Designing a Nanobody Against the Carbon-Monoxide Dehydrogenase Small Subunit

The target is the small subunit of a bacterial carbon-monoxide dehydrogenase: MLLNCSINGIKRTLLIEPHEYLTETLRKAGFTSVKRGCDTGVCGLCTVLANGKPILSCSTLSIRCEGKFIETIEAYGEKAEKFSKFMGEEGADQCGFCSPGFTLTVIGMLKELENPTDNEILHYLNGTLCRCTGYASQLRAIKKFMESEKNNENRF

The starting binder is a nanobody, numbered sequentially along its chain: EVQLLESGGGLVQPGGSLRLSCAASGRVLYINSMAWFRQAPGKERELVSEIYSGGRTKYADSVKGRFTISRDNSKNTLYLQMNSLKPEDTAVYYCNAYNRWYSPPLDYWGQGTLVTVSS

All structures here are computed, and the effect of each substitution is inferred from the modelled complex rather than measured.

The first variant carries Leu29Val in the binder's CDR1, and predicted binding is essentially unchanged. The starting design, which serves as the baseline, has no reliable placement on the target, and shortening this hydrophobic side chain does not supply one.

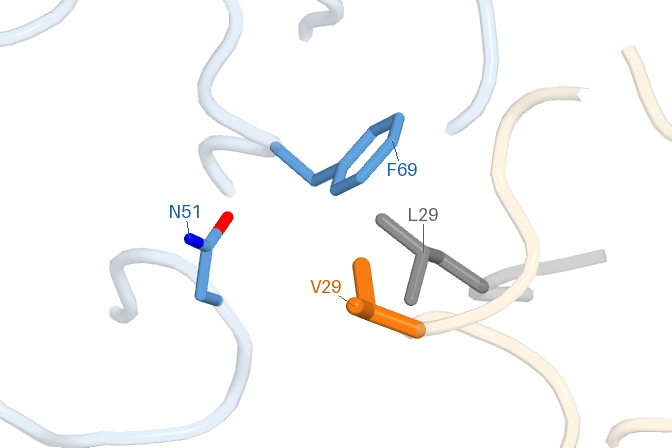
Leu29Val is shown near target Asn51 and Phe69, with the old side chain in gray, the new one in orange and target residues in blue. Throughout, dashed lines are the polar contacts of just the one model drawn; the text follows the consensus of the predictions, so the two can differ.

Trp101Tyr, in CDR3, is predicted to diminish binding. Tyrosine offers a smaller, more polar aromatic surface than tryptophan, but neither complex is modelled well enough to trace the loss to a contact. Trp101 stays.

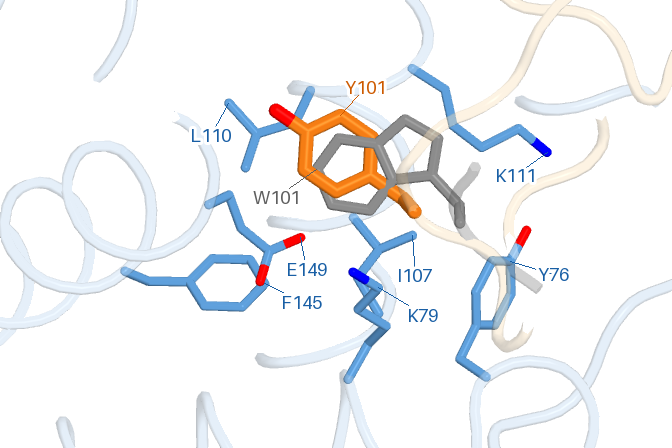
Trp101Tyr is shown with target residues including Tyr76, Ile107, Leu110 and Phe145.

With Leu29Thr, predicted affinity is about the same. A small polar residue at this CDR1 position leaves the nanobody's placement just as uncertain, and the baseline keeps leucine.

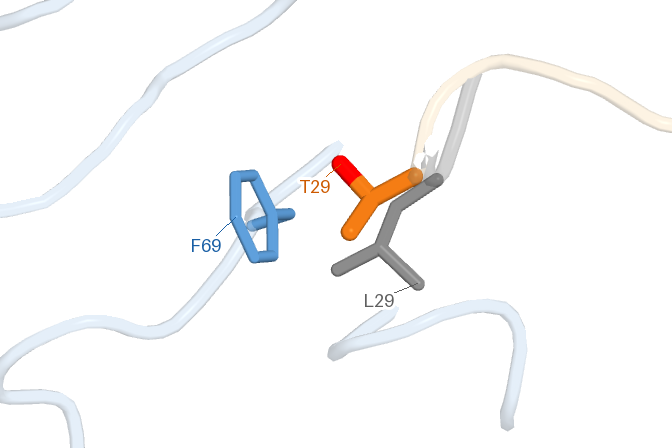
Leu29Thr is shown beside target Phe69.

Tyr30Glu, also in CDR1, is computed to be roughly neutral and is not adopted. With no defined binding mode before or after, exchanging a ring for a negative charge says little about what this position needs.

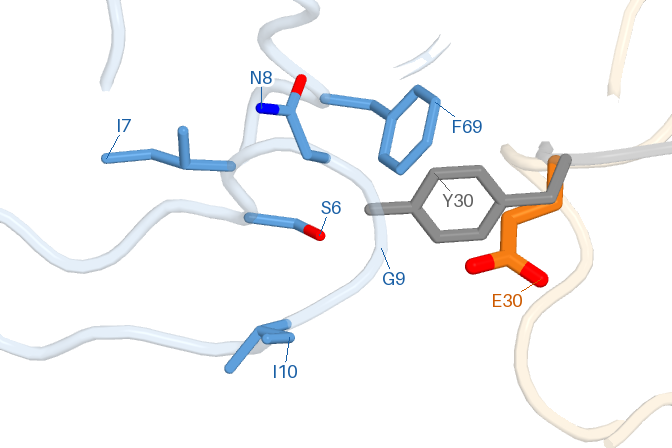
Tyr30Glu is shown near target residues Ser6 to Ile10 and Phe69.

Together, Val28Asp in CDR1 and Arg100Asn in CDR3 are predicted to boost binding greatly. The nanobody now takes up a well-defined position. Asp28 hydrogen-bonds to target Ser6, rests against Lys11 and Phe69, and forms a main-chain hydrogen bond with Gly9. Asn100 lies against target Asn152 and hydrogen-bonds to it. Both short polar side chains find partners, although this variant cannot divide the credit between them. It becomes the baseline.

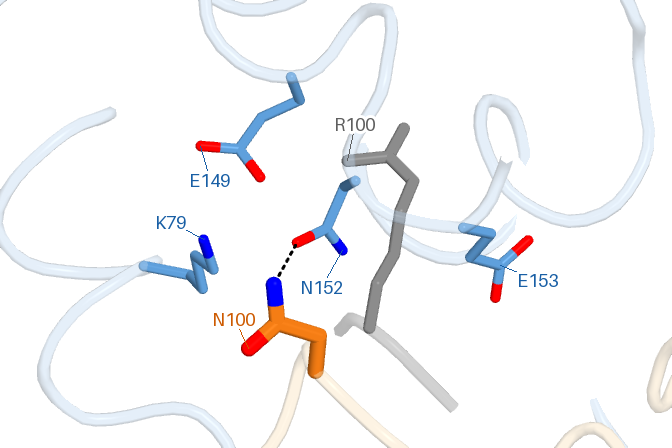
Arg100Asn is shown with target Lys79, Glu149, Asn152 and Glu153.

Combining Tyr59Gln in CDR2 with Tyr98Glu in CDR3 is predicted to destabilize the complex severely. In the baseline, Tyr59 only grazes target Phe156, while Tyr98 lies against Arg155. Glutamate might seem a natural partner for that arginine, yet the defined binding mode disappears. Loss of the Tyr98 ring is a plausible cause, but the two effects cannot be separated. Both tyrosines are retained.

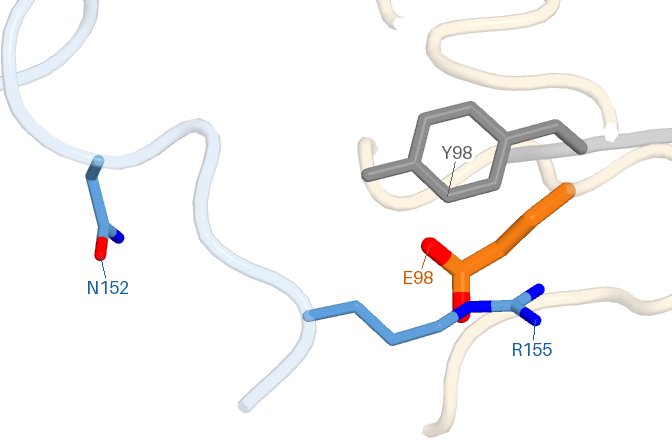
Tyr98Glu is shown with target Asn152 and Arg155.

Predicted binding is improved by Ile31Pro in CDR1. Isoleucine sits against target Phe69 and Glu71, whereas proline only brushes Gly9, Glu71 and Lys111. Elsewhere, Asp28 gains a salt bridge to target Lys11, Tyr30 a hydrogen bond to the Gly52 backbone, and Ser33 one to Glu153, while Tyr52 and Trp101 give up contacts. Because proline restricts the backbone, it may help by shaping the loop for its neighbors. Pro31 joins the baseline.

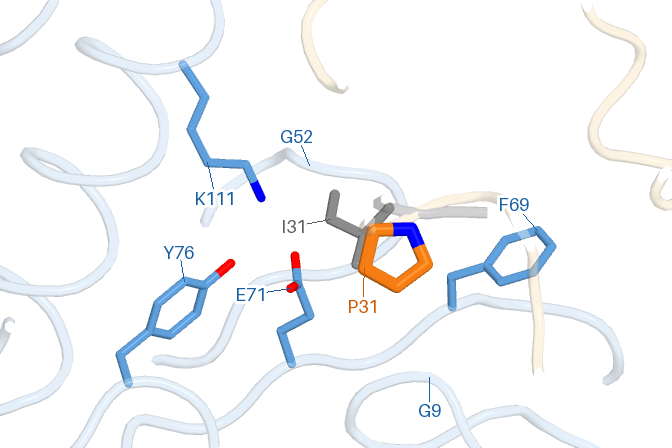
Ile31Pro is shown with target residues including Gly9, Phe69, Glu71 and Lys111.

The CDR1 pair Tyr30Leu and Pro31Asp is computed to be unfavorable. Tyr30 had rested on target Asn51 and Phe69 and bonded to the Gly52 backbone, but neither new residue keeps a consistent contact. The Asp28 salt bridge also goes, although Arg56 gains one to target Glu153. Removing the ring, freeing the backbone or both may be responsible, and the baseline stands.

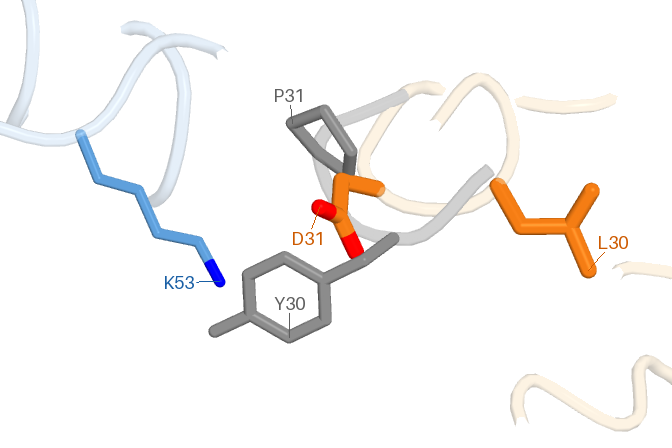
Pro31Asp and Tyr30Leu are shown near target Lys53, with the old binder superimposed on the new pose.

Lys58Asn, in CDR2, leaves predicted affinity nearly unchanged. Either side chain leans on target Phe156, suggesting that this contact does not need a positive charge. Hydrogen bonds shift around target Glu153 to Arg155 without evident benefit, and Lys58 is kept.

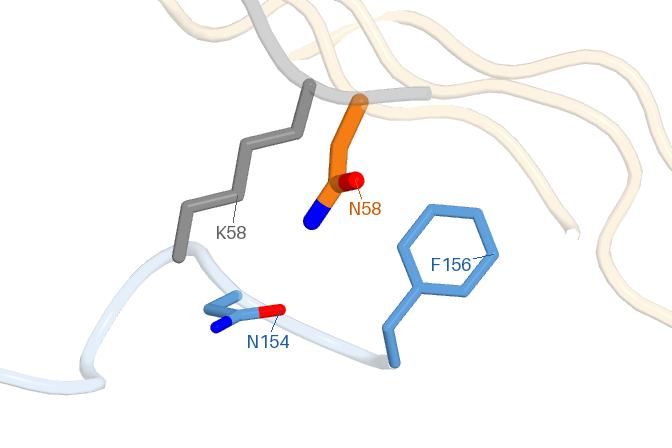
Lys58Asn is shown with target Asn154 and Phe156.

Asn100Arg restores the original CDR3 residue, and predicted affinity is much lower. Locally, arginine looks attractive: it keeps the contact with target Asn152, forms a salt bridge with Glu153 and hydrogen-bonds to the Glu149 backbone. In CDR1, however, Asp28 loses its bonds to target Gly9 and Lys11, and Tyr30 its bond to Gly52. The long side chain seems to shift the nanobody at the expense of that loop. This single substitution shows that position 100 matters in its own right, and Asn100 remains.

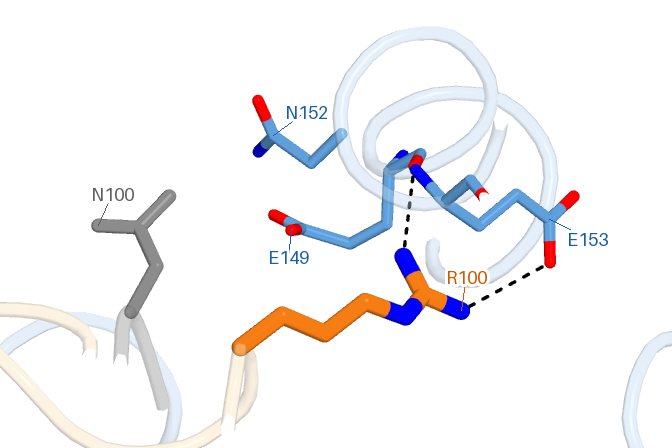
Asn100Arg is shown with target Glu149, Asn152 and Glu153.

Introducing Pro31Trp in CDR1 and Tyr98Trp in CDR3 is predicted to diminish binding sharply. Trp98 keeps the contact with target Arg155 and also reaches Glu153, but Trp31 finds no lasting partner. Binder Ser33 and Ser53 lose their hydrogen bonds to Glu153, and Asp28 loses its salt bridge. The added bulk or the missing proline may disturb the fit, and neither substitution is kept.

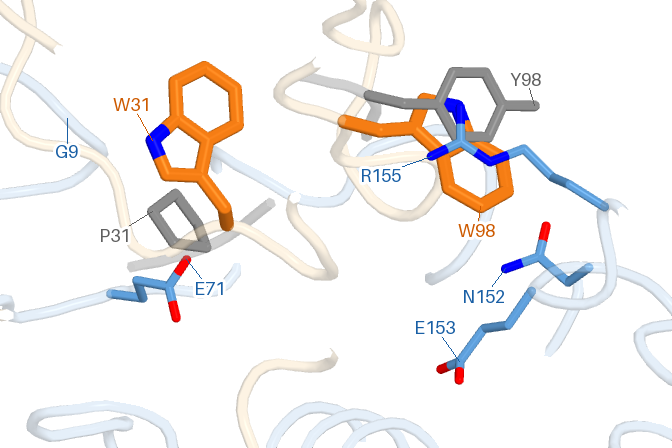
Tyr98Trp and Pro31Trp are shown with target residues including Gly9, Glu71, Glu153 and Arg155.

Tyr30Phe, in CDR1, is predicted to stabilize the complex. The ring still lies on target Asn51 and Phe69, while the hydrogen bond to Gly52 is lost with the hydroxyl. Arg27, Asp28 and Trp101 settle against target Gly9, Ser6 and Phe145, respectively, even as the Asp28 salt bridge and the serine bonds to Glu153 disappear. The ring therefore appears to be the useful part of this side chain. Phe30 enters the baseline.

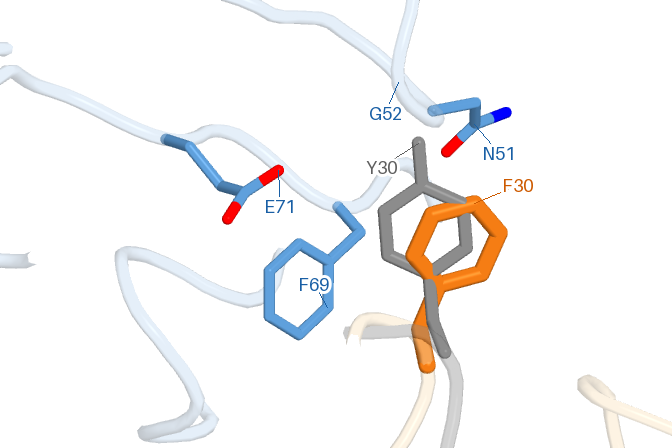
Tyr30Phe is shown with target Asn51, Gly52, Phe69 and Glu71.

With Ser53Asp in CDR2, predicted binding is reduced. Serine makes only a glancing contact with target Lys111, and aspartate turns this into a salt bridge. Meanwhile, Asp28 regains its bridge to target Lys11 but no longer rests on Ser6, and Arg27 loses its hold on Asn8 and Gly9. The new charge pairs apparently fail to repay the altered seating of CDR1, so Ser53 stays.

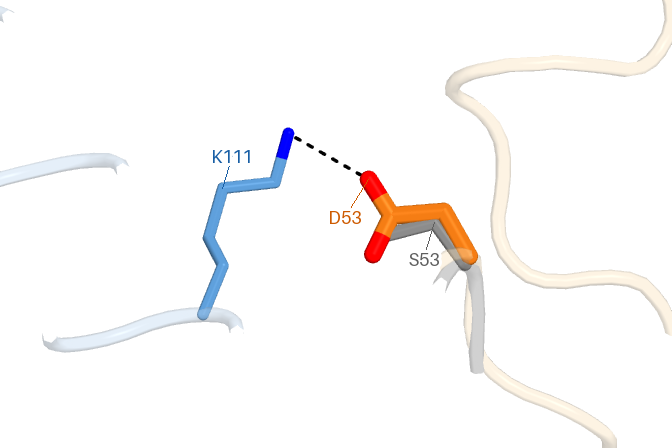
Ser53Asp is shown with target Lys111.

Ser103Ala, in CDR3, lowers predicted affinity. Serine hydrogen-bonds to the backbone of target Gly77 and Glu78, and its own main chain bonds to Ala75. Alanine, lacking the hydroxyl, merely touches Glu78, and the same Arg27 and Asp28 contacts are lost again. The hydroxyl probably fastens CDR3 to this helical segment, and the baseline retains it.

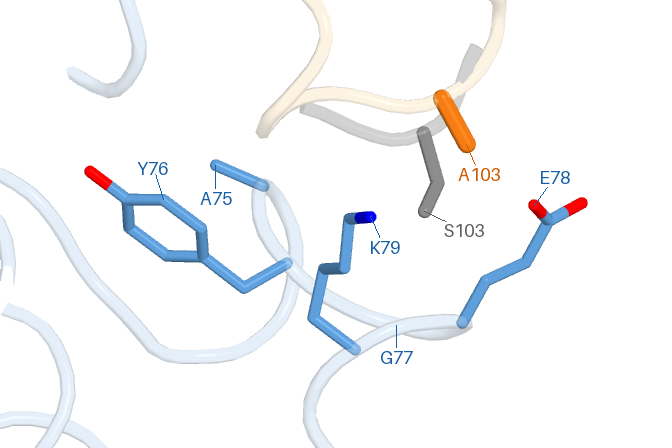
Ser103Ala is shown with target residues Ala75 to Lys79.

Leu106Glu, in CDR3, is computed to be favorable and is adopted. Neither residue touches the target consistently, and the only other difference is that Asp28 no longer rests against target Gly9. The contacts do not explain this gain.

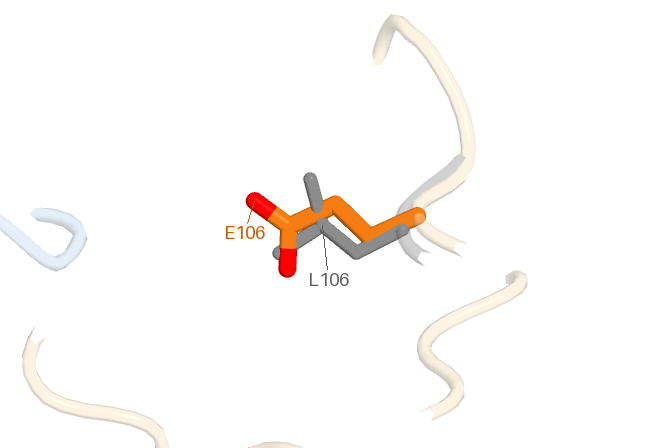
Leu106Glu is shown with no target residue close enough to be drawn.

The best design carries Val28Asp, Tyr30Phe, Ile31Pro, Arg100Asn and Leu106Glu, and has a confidently modelled interface with predicted binding far above that of the start: EVQLLESGGGLVQPGGSLRLSCAASGRDLFPNSMAWFRQAPGKERELVSEIYSGGRTKYADSVKGRFTISRDNSKNTLYLQMNSLKPEDTAVYYCNAYNNWYSPPEDYWGQGTLVTVSS

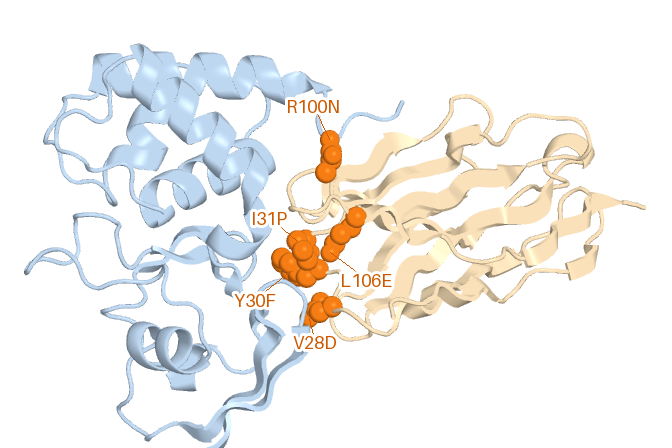
The final complex is shown with the target in pale blue, the binder in pale orange and the substituted side chains as orange spheres.

The predictions favor a binder that engages several patches of this target at once. In CDR1, Asp28 bonds to target Ser6 and Gly9, a phenylalanine ring at position 30 covers Asn51 and Phe69, and proline is preferred to isoleucine at 31. In CDR3, the favored residues are a short amide at 100 against target Asn152, tryptophan at 101 among Tyr76, Ile107, Leu110 and Phe145, and serine at 103 to bond to the Gly77 and Glu78 backbone. Glutamate is preferred to leucine at 106, without an evident partner. Binder Tyr102 adds a hydrogen bond to target Glu71, while Phe37, Leu47, Glu50, Asn96 and Tyr98 surround target Arg155, although none of these was varied alone.

The predictions argue against arginine at 100, aspartate at 53 and alanine at 103, and more tentatively against replacing Pro31 or Tyr98, which were replaced only in double substitutions. Above all, they disfavor a new salt bridge that comes at the cost of CDR1's fit against the target.